# Minibinder design against bacterial acylphosphatase

The target was a bacterial acylphosphatase.

Target sequence: MTIATKITVHGKVQGVFYRASAQKKAQDLGIVGWIQNLVEGTVEIFAQGSEAALIEFKAWCIEGPPQAKVSDLTSHEAETNPSLTSFQILNG

Starting binder: MSLEEFIREYDREAERRARRGELVPRLSRSIAEIAWEAFRLTRPNLPAFLRRLARIRAKNYAGNY

Backbone model:
Amino acid sequence: MTIATKITVHGKVQGVFYRASAQKKAQDLGIVGWIQNLVEGTVEIFAQGSEAALIEFKAWCIEGPPQAKVSDLTSHEAETNPSLTSFQILNG
Amino acid sequence: MSLEEFIREYDREAERRARRGELVPRLSRSIAEIAWEAFRLTRPNLPAFLRRLARIRAKNYAGNY
């Protein structure tokens, strides 16, 4: 069963290759969606996949790439988007 | 194990590290829920899981945001 979650990542998470690293992790887990930087310094993610894949992805998001300093991570269930076929970095 | 028991066990690991001089932050509720779900999915070696989680949180705390 496919579900979707929206994730917000707080901390030193922009300018540390977070989005590129998250894209690779999402691809490895078969997750589709998108990721973008927000002006307030957070990273916003829409991730869609199996429940197990999303649990693993969110756990990775707590750690992030080596240069990231994740202070908090929040998420909520979101409506699935069946048109998504890849995991894209949005230029925001 | 319940979420509350999981958090209590994490706090014991964090306290153990603090007695050795390592500053390990408490978990926010949302990080605790996510980590707890990941623990339930994985192998049941709780002490090893908590040691890794504490290491990750210590890394993320050490240094500037």

All structures here were computational predictions, and every outcome was calculated from the modelled interface rather than measured.

## The loop and helix 2, facing target D72 and I62

Trial 1 made the mutation S28D in a binder loop, where the serine hydrogen-bonded to target D72. The variant underperformed the starting design in silico, so that design remained the baseline. D28 put a negative charge beside D72, and binder S30 lost its packing against target T74. Repulsion between the carboxylates was the likely cause.

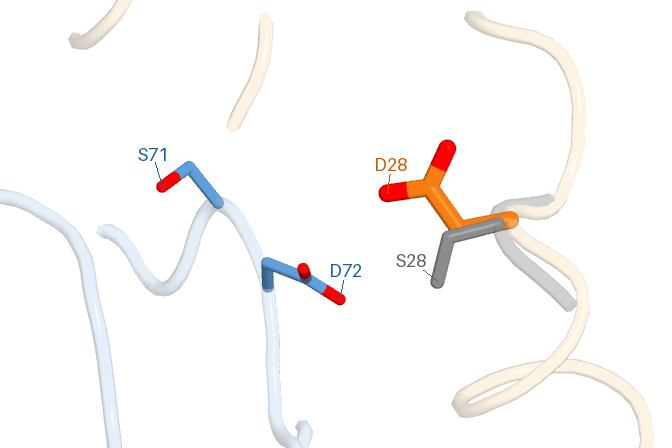
S28D near target S71 and D72, with the old side chain in gray, the new one in orange and target residues in blue. Here and below, any dashes link polar atoms that lie close in one sampled model; only those that persist from model to model count as bonds in the text.

Trial 2 tested A35W in the binder's helix 2, where the alanine only grazed target I62. It ran about level with the baseline in silico and was not kept. The tryptophan packed against target A59 and I62, and binder I34 reached A59, but binder I56 came away from target I62 and binder S30 from target T74. These gains and losses may have cancelled.

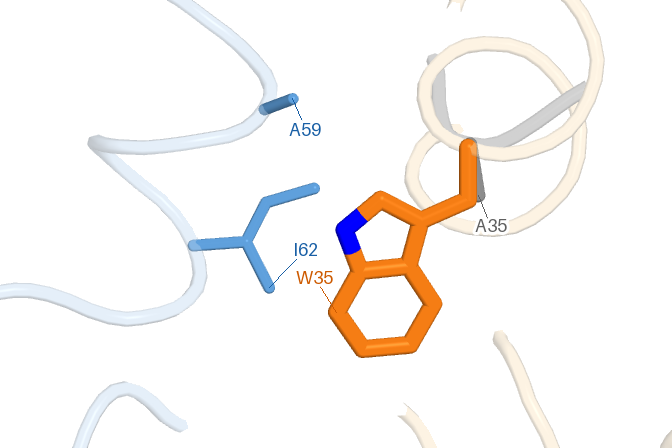
A35W with target A59 and I62.

In trial 3, I34R replaced a helix 2 isoleucine that rested against target K58 and I62. This mutation underperformed in silico by a wide margin and was discarded. The complex could not be modelled reliably, leaving no new contacts to interpret. A long, charged side chain was probably a poor substitute for a branched hydrocarbon in this nonpolar contact.

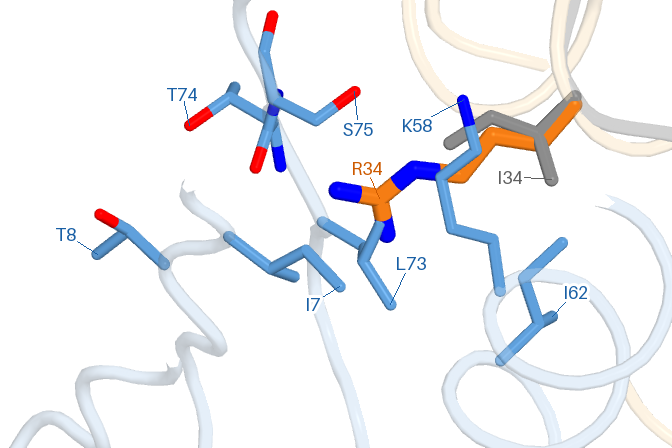
I34R laid onto the baseline's pose, among target I7, T8, K58, I62, L73, T74 and S75.

Trial 4, S28A, removed the loop hydroxyl that bonded to target D72. In silico it underperformed the baseline, which stayed in place. A28 had no stable contact with the target. Binder K59 gained a hydrogen bond to the backbone of target P65, but binder R57 lost its bond to target S71, and binder S30 its packing on target T74. Small size alone seemed insufficient at position 28.

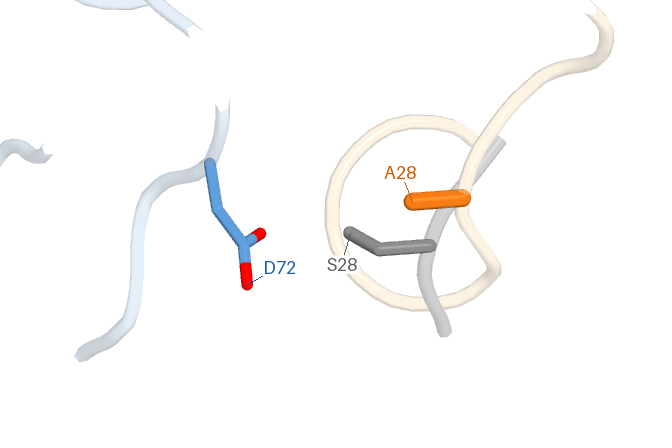
S28A beside target D72.

## Helix 3 and the loop, along target I62 to D72

Trial 5 introduced R57I in helix 3, where the arginine hydrogen-bonded to the backbone of target V70 and S71. The variant outperformed the starting design in silico and became the baseline. I57 only brushed target I62, while binder N64 gained a bond to the backbone of target K69. Packing was lost between binder S30 and target T74, and between binder I31 and target D72. The contacts did not readily explain the gain, although confining a flexible, charged arginine may have cost more than its bonds returned.

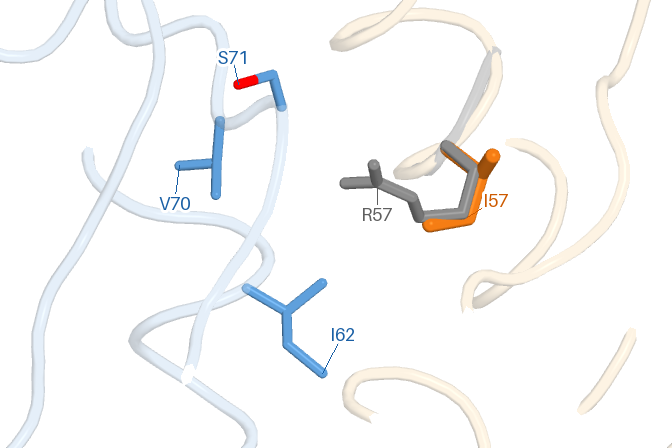
R57I with target I62, V70 and S71.

Trial 6, R52D, reversed the charge of a helix 3 residue that formed a salt bridge with target E63. Performance in silico hardly moved, and R52 was retained. D52 made no lasting target contact, but binder R55 took over the salt bridge, which probably cushioned the change. Binder I31 also regained target D72, and binder N64 bonded to the backbone of target K12.

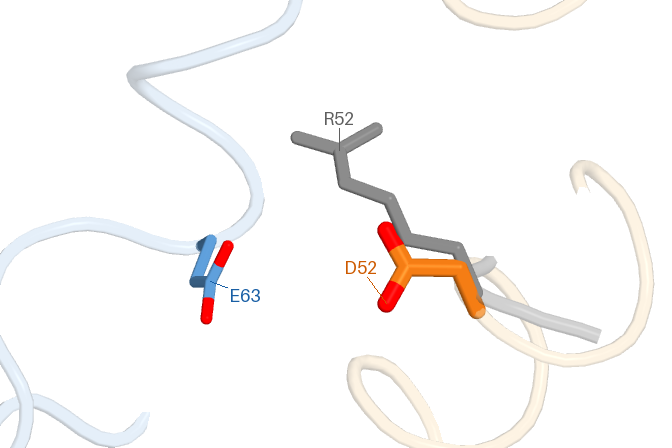
R52D and target E63.

In trial 7, S28H put an imidazole ring in place of the loop serine bonded to target D72. It underperformed in silico and was dropped. H28 both hydrogen-bonded to D72 and packed against it, and binder S30 bonded to D72 too, so the contacts did not account for the decline. The ring may have been too bulky for this spot.

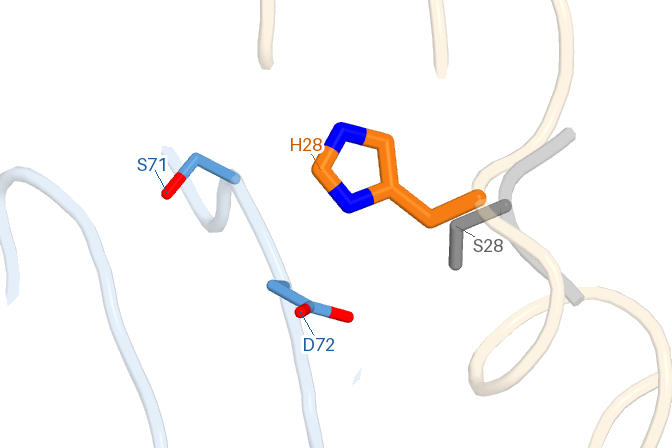
S28H near target S71 and D72.

Trial 8 made I56G in helix 3, removing a side chain that lay against target I62 and E63. The glycine variant heavily underperformed the baseline in silico and was rejected. G56 kept only a glancing contact with E63, though binder K59 gained a bond to the backbone of target P65. Lost hydrophobic cover over I62 was a likely reason, and glycine may also have loosened the helix.

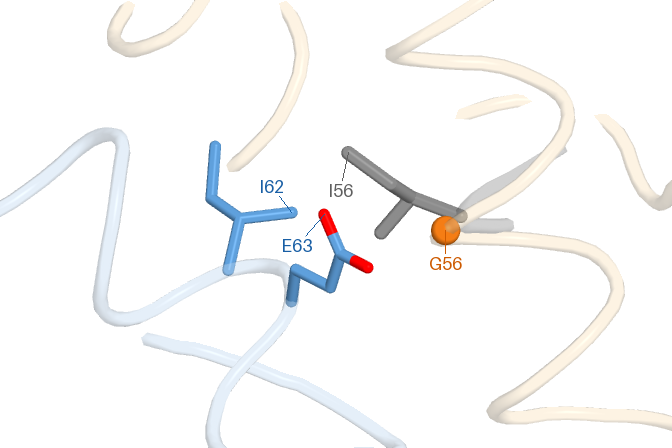
I56G with target I62 and E63.

## Helix 2, facing target A52 to A59

Trial 9 tested L41R, at a helix 2 position packed against target A52 and I55. The variant roughly matched the baseline in silico and was not adopted. R41 touched the same residues, and binder I31 regained target D72. The arginine's aliphatic stem could plausibly stand in for leucine while its charge stayed in solvent.

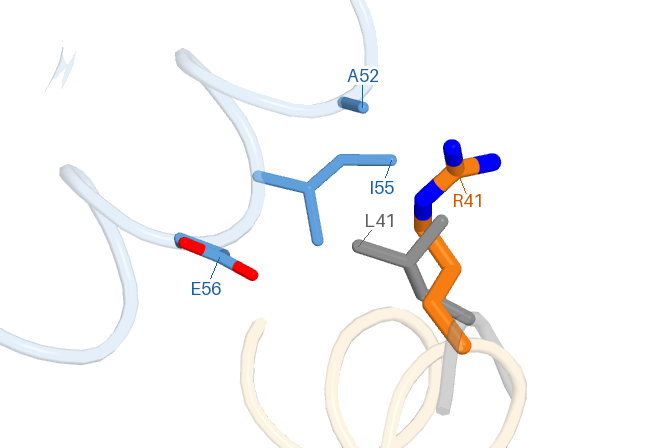
L41R with target A52, I55 and E56.

Trial 10 placed A38D in the same helix, where the alanine made only light contact with target I55 and A59. There was no clear change in silico, so the baseline stood. D38 packed against A59, and binder I31 against target D72. The added contact may have offset the cost of bringing a charge to a nonpolar patch.

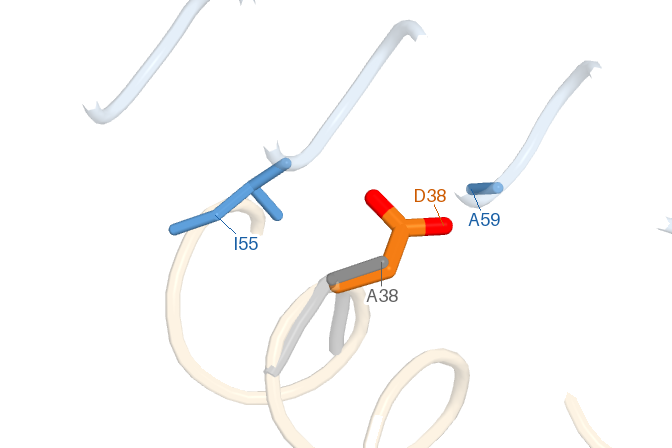
A38D opposite target I55 and A59.

## The loop and the start of helix 2

In trial 11, S28M exchanged the serine bonded to target D72 for a long, nonpolar side chain. It underperformed sharply in silico and was set aside. No dependable binding arrangement emerged from the prediction. Taken with the aspartate, alanine and histidine variants, this suggested that position 28 suited a residue that was at once small, polar and uncharged.

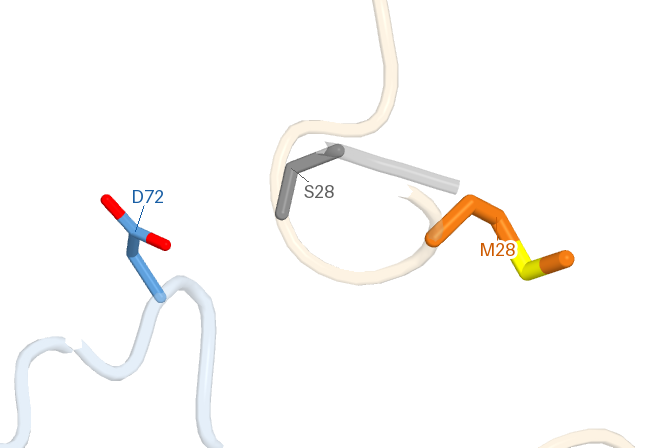
S28M and target D72.

Trial 12, L23R, changed a binder loop residue with no consistent target contact. The result was on a par with the baseline in silico, and the leucine stayed. R23 did not engage the target either, although binder I31 packed against target D72. The position was probably too distant to matter much.

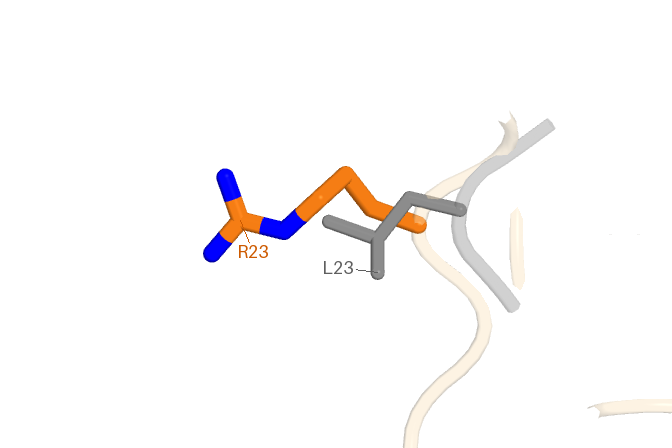
L23R, with no target residue close enough to be drawn.

Trial 13 made S30E in helix 2, where the serine hydrogen-bonded to the backbone of target L73. It came out about even in silico and was not carried forward. E30 packed against target T74 but sat near the like charge of target D72, which lost its bond to binder S28. Meanwhile, binder I34 reached target A59. The extra packing may have balanced the polar losses, which would mean the S28 bond was not indispensable in itself.

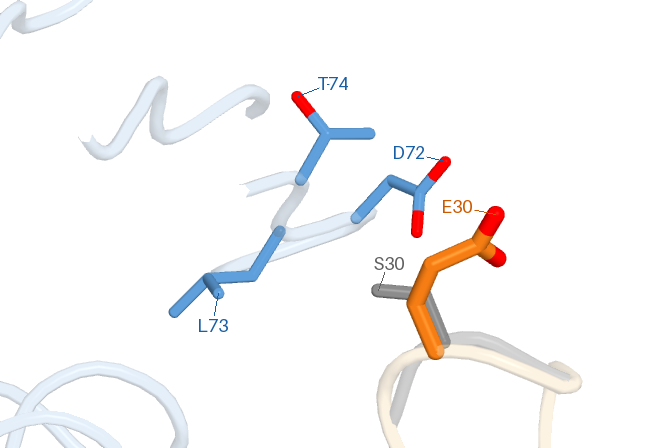
S30E beside target D72, L73 and T74.

## The target's helix and its adjoining loop

Trial 14 introduced A38L, at the helix 2 alanine that skimmed target I55 and A59. In silico the mutation outperformed the baseline, and it was kept alongside R57I. L38 packed against target I55, E56 and A59. Binder I34 also gained contact with A59 and binder E37 with I55, while binder S30 lost its bond to target L73. Leucine likely filled space that alanine had left open, without the charge that aspartate brought.

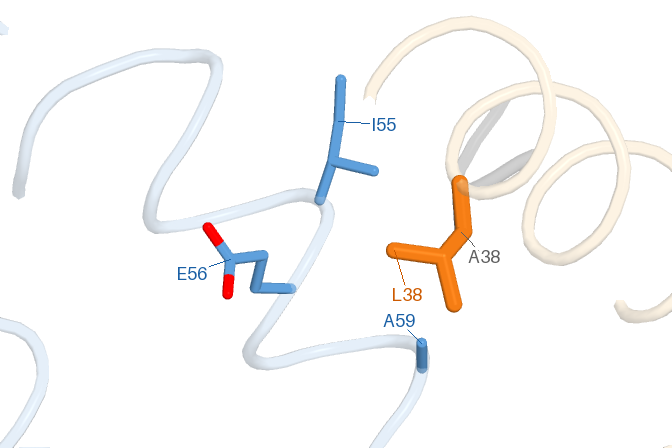
A38L with target I55, E56 and A59.

Trial 15 tested K59R in helix 3, where the lysine hydrogen-bonded to the backbone of target E63 and A68. The variant performed much like the baseline in silico, and the lysine was retained. R59 lacked those bonds and lay near the positive charge of target K69. Neither change carried an evident penalty, perhaps because solvent screened this site.

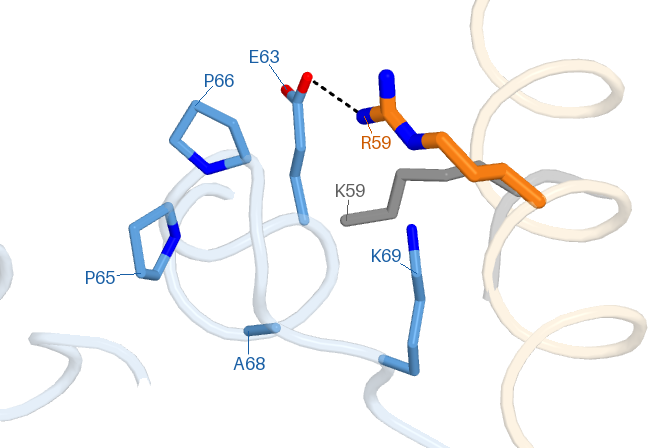
K59R among target E63, P65, P66, A68 and K69.

In trial 16, E37L replaced a helix 2 glutamate that leaned on target I55. The variant outperformed the baseline in silico and took its place. L37 also packed against I55, and binder S30 recovered its bond to the backbone of target L73. A hydrocarbon side chain was presumably a better partner for isoleucine than a charged one.

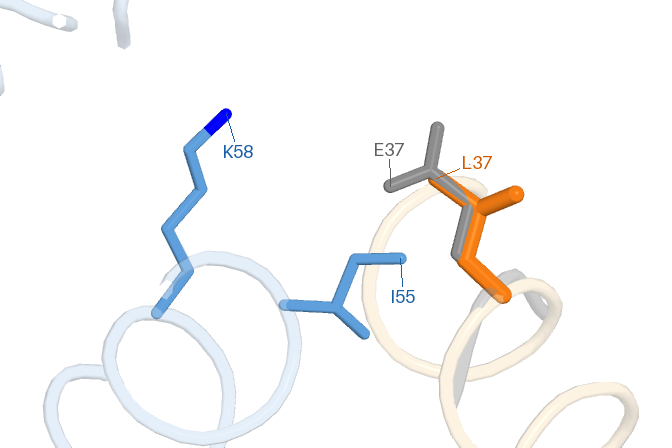
E37L near target I55 and K58.

## The whole interface

The best design combined E37L, A38L and R57I. It far outperformed the starting binder in silico, and its interface was predicted with confidence.

Final binder: MSLEEFIREYDREAERRARRGELVPRLSRSIAEIAWLLFRLTRPNLPAFLRRLARIIAKNYAGNY

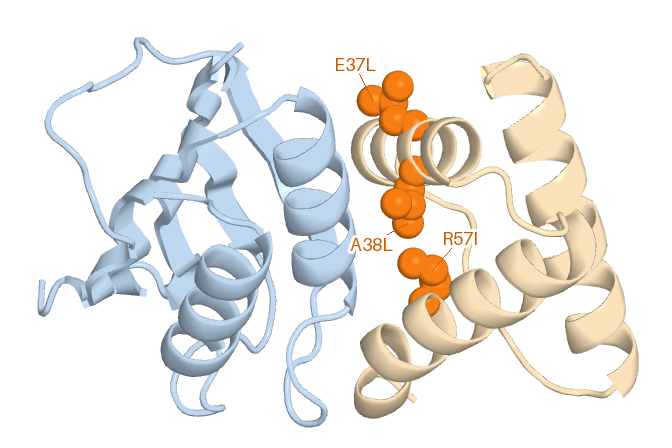
The final complex, with the target in pale blue, the binder in pale orange and the side chains that differ from the start as orange spheres.

The predictions favored nonpolar cover over the target's helix, especially I55, A59 and I62. Binder I34 and I56 appeared to carry this interface, since arginine at 34 and glycine at 56 were both very costly. Leucines at binder positions 37 and 38 strengthened the modelled interface around target I55, while position 41 accepted leucine or arginine. Isoleucine was preferred to arginine at binder position 57, despite the lost hydrogen bonds.

Around that patch, the models placed polar binder residues: S28 and S30 bonded to target D72, S30 also to the backbone of L73, and K59 and N60 to the target backbone between I62 and V70. N60 was never varied, so its contribution remained untested. Serine was favored over every replacement tried at binder position 28, whereas the mutations at 23, 30, 35, 52 and 59 made little difference. Overall, the predictions favored aliphatic side chains along the target's helix and a small, neutral hydrogen-bonding residue at 28, and they argued against charge at 34, loss of the side chain at 56, and acidic, bulky or nonpolar residues at 28.